# Nanobody substitutions against a PTS EIIB domain

The target is the PTS EIIB type-1 domain of the PTS system beta-glucoside-specific EIIBCA component from Dickeya chrysanthemi.

Target sequence: MNYETLASEIRDGVGGQENIISVIHCATRLRFKLRDNTNANADALKNNPGIIMVVESGGQFQVVVGNQVADVYQALLSLDGMARFS

Starting nanobody binder, numbered sequentially: EVQLVESGGGLVQPGGSLRLSCAASGFSLYFYNLYWVRQAPGKGLEWVSEINGSSGETKYPQSVRGRFTISRDNAKNTLYLQMNSLRPEDTAVYYCAKKTALPSGDYVGGVRIVRGQGTLVTVSS

Computed backbone of the complex, before any changes:
């Protein structure tokens, strides 16, 4: 799995960089705060084999990627226009 | 950078057909709701079709239903509008658009969008 490709699909699946207020990660999950959750496409994200599950909870949009989350997070921040979230 | 570039517009006689194309870059159509909107001379933006990039589900207003067909090719990241049985009132600049969270986006049919530069369709004898 190419982390750059997975990261770009996650960015699009949460509604693009303009929909992201903040993103952090924990042990296995990317945790997004989004401007509008209806701009996200959870069903399309669930179809990606690099994504274990998608959870909307506690005001967060969570993308579970597993043990590789730190690498995926770094790839996400490396996408054009995404460095501002570091 | 998100870009939407429309093409395929032109002059056509009433009853004729045109196929519009929209090349998208900087994002994958698969994840977004995509639209064609149009602006007739002296009028506001009017929604004319919608497709969900992932499911392929489409929607149309009554004004174009049965005459216009939106489609996409996710492998080419390209959106299309097939327009048949064209009428003089279909004359407009046609824009390819995607749903956006940007507050500065145009508001059409209850949805905030960003659009390309447009392609002119003129239906006249």
């Amino acid at each position: 799995m190419n982390y750059e490709t997975l990261a770009s699909e996650i960015r699009d699946g949460v509604g693009g960089q303009e929909n992201i207020i903040s993103v952090i990660h924990c042990a296995t999950r990317l945790r997004f705060k989004l401007r509008d959750n209806t701009n996200a496409n959870a069903d399309a994200l669930k179809n990606n084999p690099g994504i274990i599950m998608v959870v909307e909870s506690g005001g967060q949009f969570q993308v579970v990627v597993g043990n590789q989350v730190a690498d995926v997070y770094q790839a996400l921040l490396s996408l054009d226009g995404m460095a501002r979230f570091s | 950078e998100v870009q939407l570039v429309e093409s395929g517009g032109g002059l056509v006689q009433p009853g004729g057909s045109l196929r519009l194309s929209c090349a998208a870059s900087g994002f994958s159509l698969y994840f977004y709701n995509l639209y064609w909107v149009r602006q007739a001379p002296g009028k506001g933006l009017e929604w004319v079709s919608e497709i969900n990039g992932s499911s392929g589900e489409t929607k149309y207003p009554q004004s174009v239903r049965g005459r216009f067909t939106i489609s996409r090719d996710n492998a080419k990241n390209t959106l299309y509008l097939q327009m048949n049985s064209l009428r003089p009132e279909d004359t407009a600049v046609y824009y390819c658009a995607k749903k956006t969270a940007l507050p500065s986006g145009d508001y059409v049919g209850g949805v905030r969008i960003v659009r390309g530069q447009g392609t002119l369709v003129t239906v006249s004898s």

Every structure and binding outcome here comes from computation rather than experiment.

## Asparagine in place of Ser54

Does asparagine in place of the binder's Ser54, in CDR2, compromise recognition of the target?

Prediction: Yes, recognition is severely compromised. Ser54 hydrogen-bonds to target Asn41, whereas the mutant cannot be placed reliably on the target. The longer amide may fit poorly in this setting.

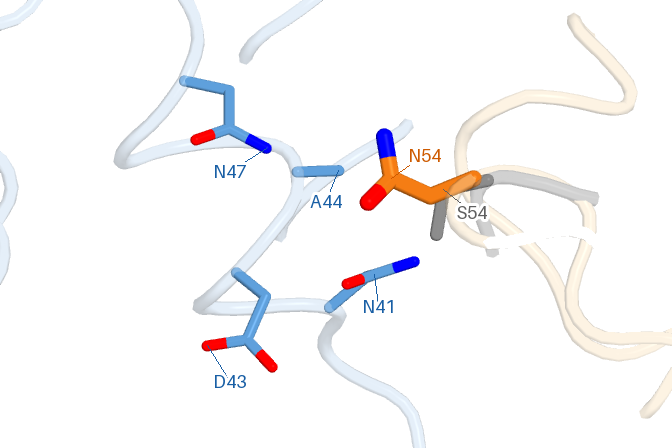
Asparagine (orange) in place of Ser54 (gray), with target Asn41, Asp43, Ala44 and Asn47 (blue). Only one of the repeated predictions is pictured each time, with dashes for its possible hydrogen bonds; only those that persist from model to model count as bonds in the text.

## Aspartate in place of Phe27, arginine in place of Tyr32

Does this CDR1 double mutant weaken or strengthen association with the target?

Prediction: It weakens it greatly, leaving no dependable binding mode. Phe27 only grazes target Asp12, but Tyr32 lies against target Asp12 and Gly15 and hydrogen-bonds to Asp12 and the Gly16 backbone. Losing that ring is a plausible cause, though neither substitution is isolated.

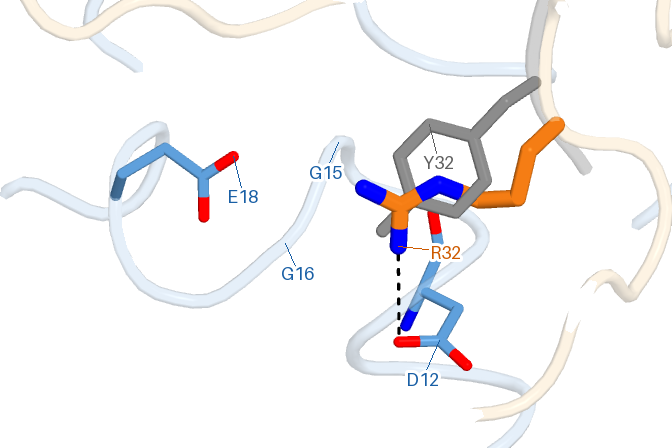
Arginine in place of Tyr32, with target Asp12, Gly15, Gly16 and Glu18.

## Glutamine in place of both Ser28 and Ser54

Are these two glutamines expected to increase affinity?

Prediction: No; a large decrease is expected. Ser28 in CDR1 makes a backbone hydrogen bond to target Asp12, and Ser54 bonds to target Asn41. Longer side chains might disturb either site, but the mutant's placement is too uncertain to tell.

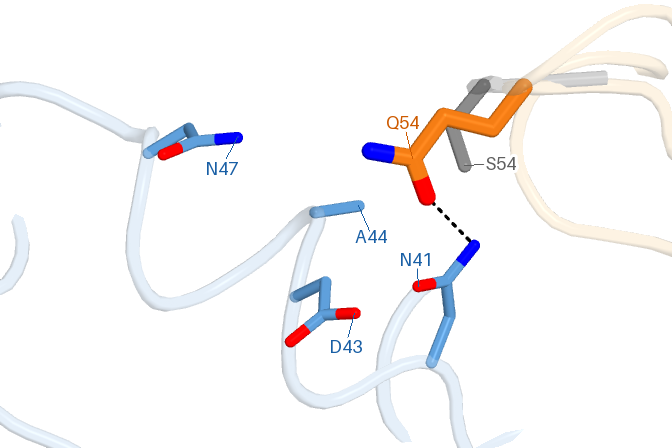
Glutamine in place of Ser54, with target Asn41, Asp43, Ala44 and Asn47.

## Leucine in place of Tyr32

Does leucine at binder position 32 improve binding, or is it a liability?

Prediction: It's a serious liability, and no convincing complex forms. Leucine is hydrophobic but lacks tyrosine's hydroxyl and flat ring. Its branched shape probably covers target Asp12 and Gly15 less well.

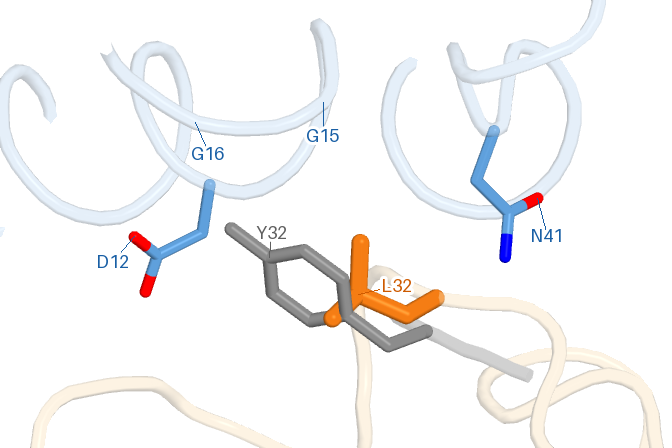
Leucine in place of Tyr32, with target Asp12, Gly15, Gly16 and Asn41.

## Arginine in place of Lys99, glycine in place of Ala101

Does this CDR3 mutant retain less affinity than the running best, still the starting design?

Prediction: Yes, far less, with no settled position on the target. Lys99 only brushes target Thr38 and Asn39, while Ala101 rests against target Glu18 and Asn19. Glycine removes a methyl group and may loosen the loop, and arginine adds bulk; either could be responsible.

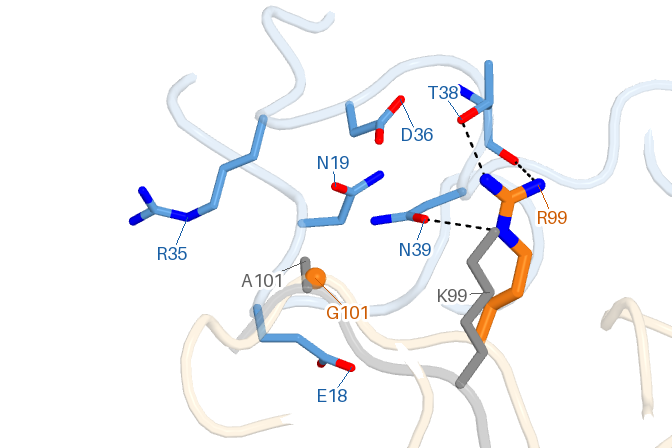
Arginine and glycine in place of Lys99 and Ala101, with target Glu18, Asn19, Thr38 and Asn39.

## Phenylalanine in place of Tyr32, asparagine in place of Ser54

Would you expect this pair to destabilise the complex?

Prediction: No, the complex is likely stabilised, and the mutant becomes the running best. Phe32 gives up tyrosine's hydrogen bonds but stays against target Asp12 and Gly15. Position 54 trades its bond to target Asn41 for packing against target Ala44.

Asn54 alone fares badly, so removing the hydroxyl at position 32 makes the difference in its presence. Perhaps the ring settles more freely without a polar group to satisfy. Whether Asn54 itself helps is unknown.

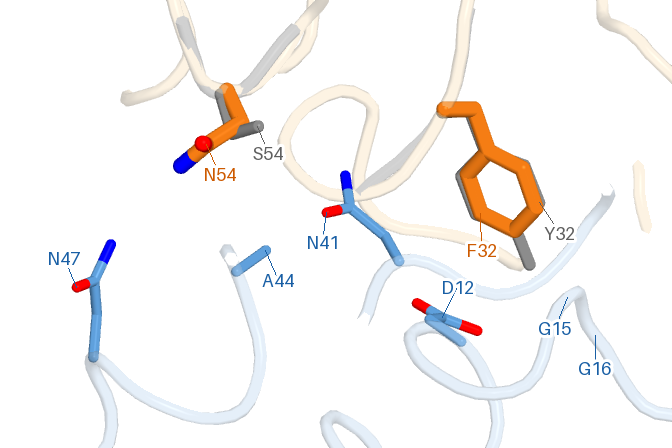
Phenylalanine and asparagine in place of Tyr32 and Ser54, with target Asp12, Gly15, Asn41 and Ala44.

## Histidine in place of Phe31

Does histidine at this CDR1 position compromise recognition?

Prediction: Yes, severely, and no reliable arrangement emerges. Phe31 contacts target Glu9, Asp12, Gly13 and Ala44 and makes a backbone hydrogen bond to target Asn41. A smaller, more polar ring probably fills this space between helices poorly.

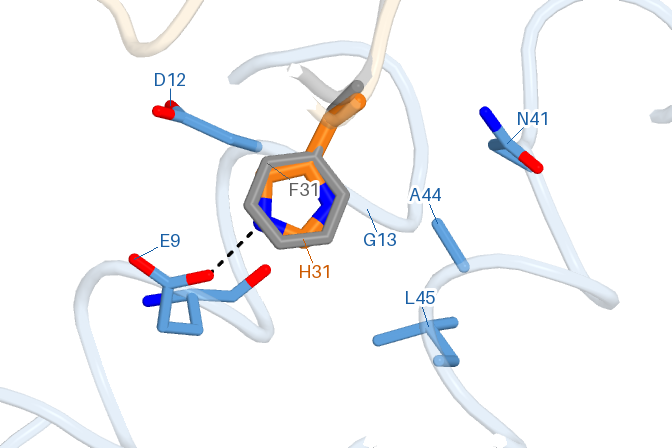
Histidine in place of Phe31, with target Glu9, Asp12, Gly13 and Ala44.

## Lysine in place of Phe32, isoleucine in place of Asn54

Does this double mutant weaken or strengthen the association?

Prediction: It weakens it sharply. The contacts of Phe32 with target Asp12 and Gly15, and of Asn54 with target Ala44, give way to an uncertain complex. Lysine's charge may be a poor exchange for a flat ring, although isoleucine could share the blame.

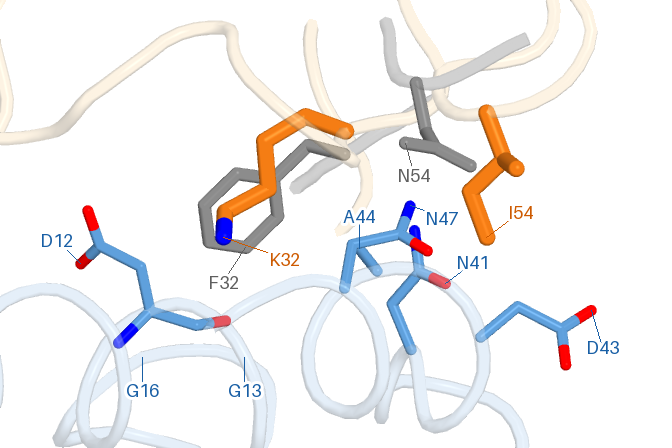
Lysine and isoleucine in place of Phe32 and Asn54, overlaid on the earlier pose, with target Asp12, Asn41 and Ala44.

## Aspartate in place of both Ser28 and Lys99

Are these two aspartates expected to increase affinity?

Prediction: No; a steep decrease is expected, with no trustworthy binding geometry. Ser28 makes its backbone bond to target Asp12, and Lys99 skims target Thr38 and Asn39. Together the substitutions make the binder more negative, plausibly repelling this acidic surface.

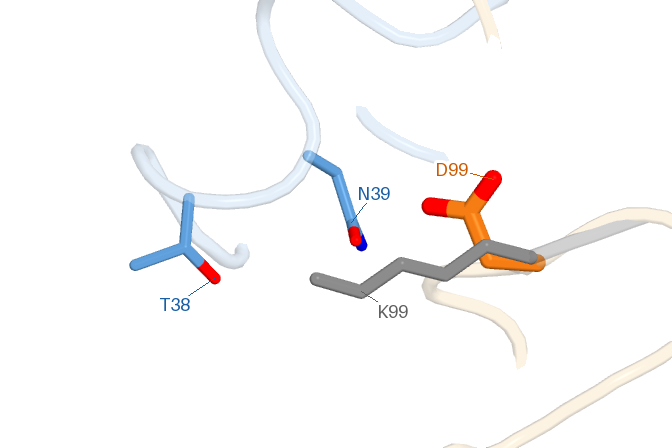
Aspartate in place of Lys99, overlaid on the earlier pose, with target Thr38 and Asn39.

## Isoleucine in place of Val108

Does isoleucine at this CDR3 position improve binding, or is it a liability?

Prediction: Neither; it's about neutral. Neither side chain keeps contact with the target, so the extra carbon presumably has little to act on. Val108 stays.

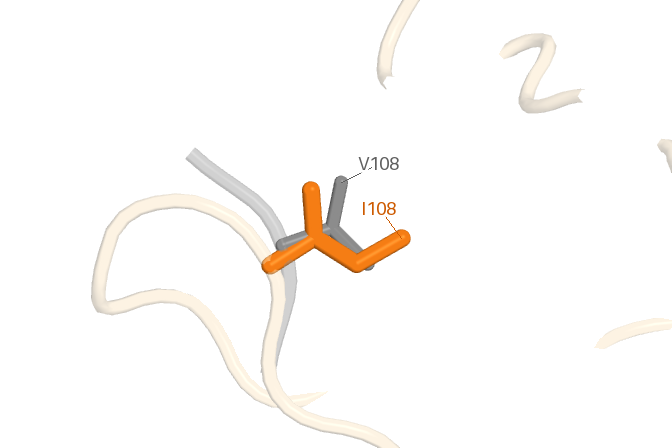
Isoleucine in place of Val108, with no target residue nearby.

## Alanine in place of Gly105

Does the mutant with alanine at this CDR3 position retain less affinity than the running best?

Prediction: No, it holds more, and Ala105 is carried forward. Neither residue steadily touches the target, yet Lys99 now packs against target Asn39 and Thr100 gains a backbone hydrogen bond to it. Alanine restricts backbone freedom, which may favor a loop shape suited to binding.

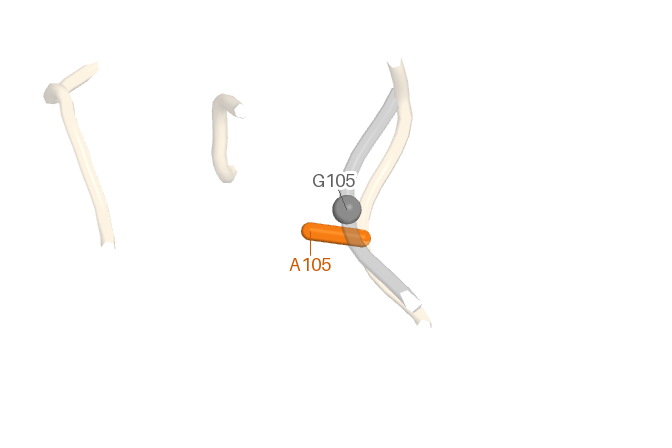
Alanine in place of Gly105, with no target residue nearby.

## Phenylalanine in place of Asn33, threonine in place of Ser55

Would you expect these CDR1 and CDR2 substitutions to destabilise the complex?

Prediction: No, it is likely stabilised, and both join the running best. Neither old residue has a lasting contact, whereas Phe33 meets target Asn41 and Thr55 meets target Asp43. The binder's Asn52 gains hydrogen bonds to both target residues, and its Asn54 also reaches Asp43.

These gains apparently outweigh losses in CDR1, where Ser28 releases target Asp12 and Tyr30 releases target Ala44 and Asn47. Neither substitution can be credited separately.

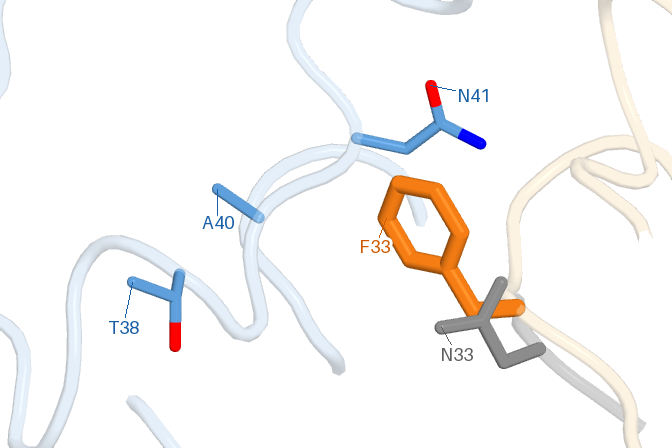
Phenylalanine in place of Asn33, with target Thr38, Ala40 and Asn41.

## Leucine in place of Asn52

Does leucine at this CDR2 position compromise recognition?

Prediction: No, recognition improves, and Leu52 is kept. It forfeits hydrogen bonds to target Asn41 and Asp43 and only grazes Asn41. Phe33 also leaves target Asn41, and Asn54 loses target Asp43 and Asn47.

In return, Ser28 regains its backbone bond to target Asp12, and Tyr30 again rests on target Ala44 and bonds to Asn47. The bonds from Asn52 may have drawn the binder away from a better CDR1 fit.

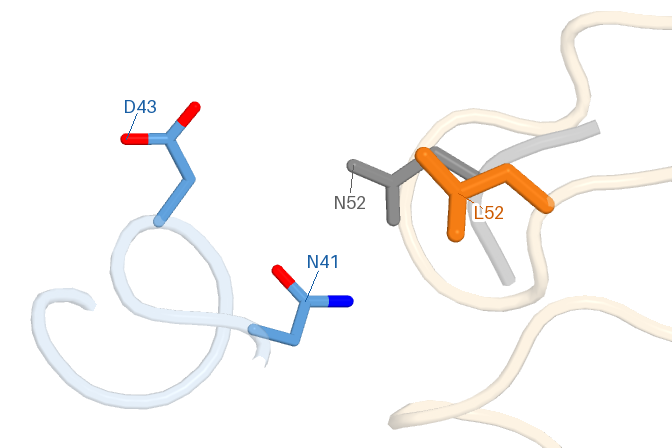
Leucine in place of Asn52, with target Asn41 and Asp43.

## Histidine in place of Leu102

Does histidine at this CDR3 position weaken or strengthen the association?

Prediction: It does neither appreciably, so Leu102 remains. Both side chains lie against target Glu18, suggesting that this contact tolerates different chemistry at a similar size.

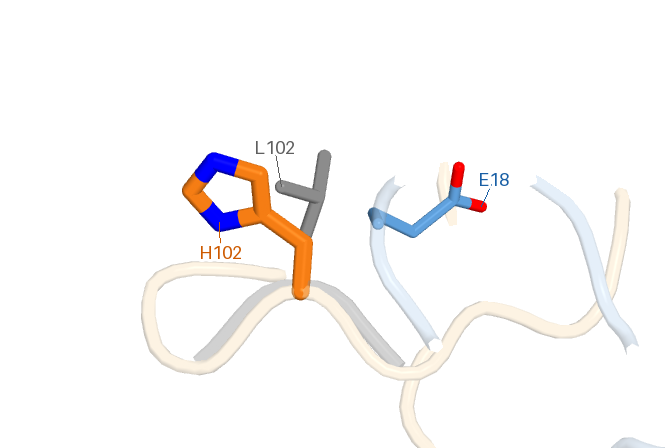
Histidine in place of Leu102, with target Glu18.

## Leucine in place of Tyr107, isoleucine in place of Val111

Is this CDR3 pair expected to increase affinity?

Prediction: No; essentially no change is expected, and neither is kept. Neither position engages the target consistently, before or after. Lys99 loses a hydrogen bond to the backbone of target Thr38, without evident net cost.

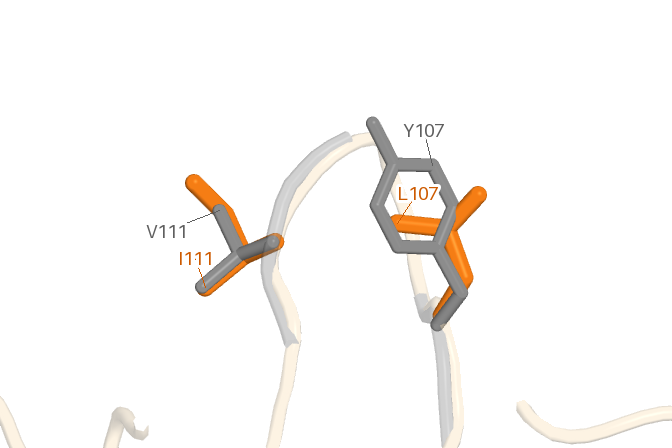
Leucine and isoleucine in place of Tyr107 and Val111, with no target residue nearby.

## Arginine in place of Phe27

Does arginine at this CDR1 position improve binding, or is it a liability?

Prediction: It's a major liability. Where Phe27 hardly reaches target Asp12, arginine packs against it and forms a salt bridge, but also approaches the positive target Arg11. Ser28 loses its bond to target Asp12, Phe32 leaves target Gly15, and Asn54 loses a bond to target Asn41.

Repulsion and a shifted fit probably outweigh both the salt bridge and new packing of Phe33 against target Asn39, Ala40 and Asn41.

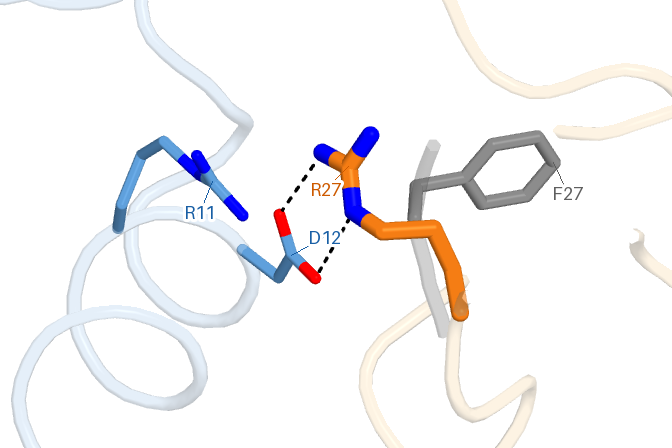
Arginine in place of Phe27, with target Arg11 and Asp12.

## Tyrosine in place of Phe32, serine in place of Lys99

Does this double mutant retain less affinity than the running best?

Prediction: Yes, far less, and its placement is unresolved. By now Lys99 hydrogen-bonds to target Thr38 and lies along target Asn39, which serine is probably too short to match. Tyrosine returns a hydroxyl to the ring facing target Asp12 and Gly15. Either substitution could contribute.

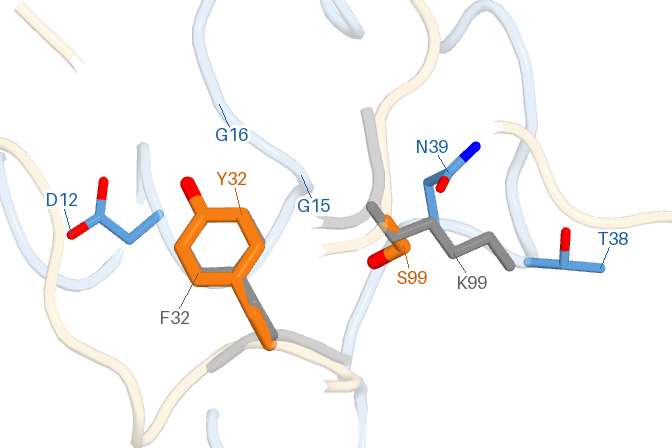
Tyrosine and serine in place of Phe32 and Lys99, with target Asp12, Gly15, Thr38 and Asn39.

## The overall best design

The best design carries Phe32, Phe33, Leu52, Asn54, Thr55 and Ala105. Its interface is modelled with confidence, and it is predicted to bind far better than the starting design.

Final sequence: EVQLVESGGGLVQPGGSLRLSCAASGFSLYFFFLYWVRQAPGKGLEWVSEILGNTGETKYPQSVRGRFTISRDNAKNTLYLQMNSLRPEDTAVYYCAKKTALPSADYVGGVRIVRGQGTLVTVSS

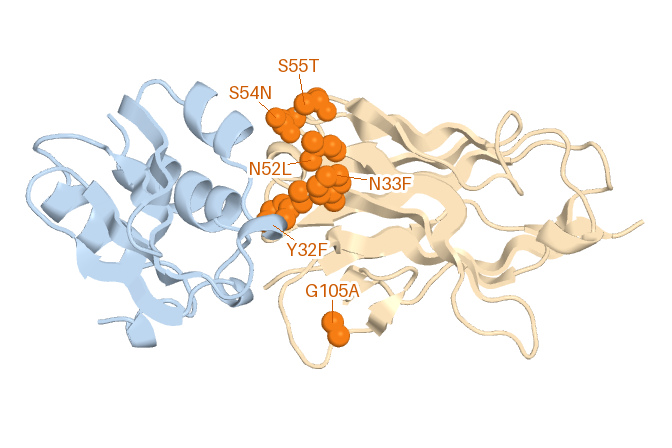
The final complex, with the target pale blue, the binder pale orange and the substituted side chains as orange spheres.

## What this target wants from a binder

The predictions favor an aromatic CDR1: Tyr30 against target Ala44 and Asn47, Phe31 between the helices bearing target Asp12 and Ala44, and Phe32 over target Asp12 and Gly15. Ser28 adds a backbone hydrogen bond. In CDR2, Asn54 meets target Asn41 and Ala44 but succeeds only alongside Phe32, and leucine is preferred to asparagine at position 52. Phe33 and Thr55 help as a pair, though neither keeps a steady final contact.

In CDR3, they favor Lys98 salt-bridged to target Glu18, with Thr100 hydrogen-bonding and Ala101 and Leu102 packing around it. The long Lys99 reaches target Thr38 and Asn39, apparently helped by alanine at position 105. Binder positions 102, 107, 108 and 111 tolerate the substitutions tried.

The predictions disfavor histidine at binder position 31, non-aromatic residues at 32, arginine at 27, and paired aspartates at 28 and 99. Every mutant replacing Lys99 also fares badly, though each carries a second substitution.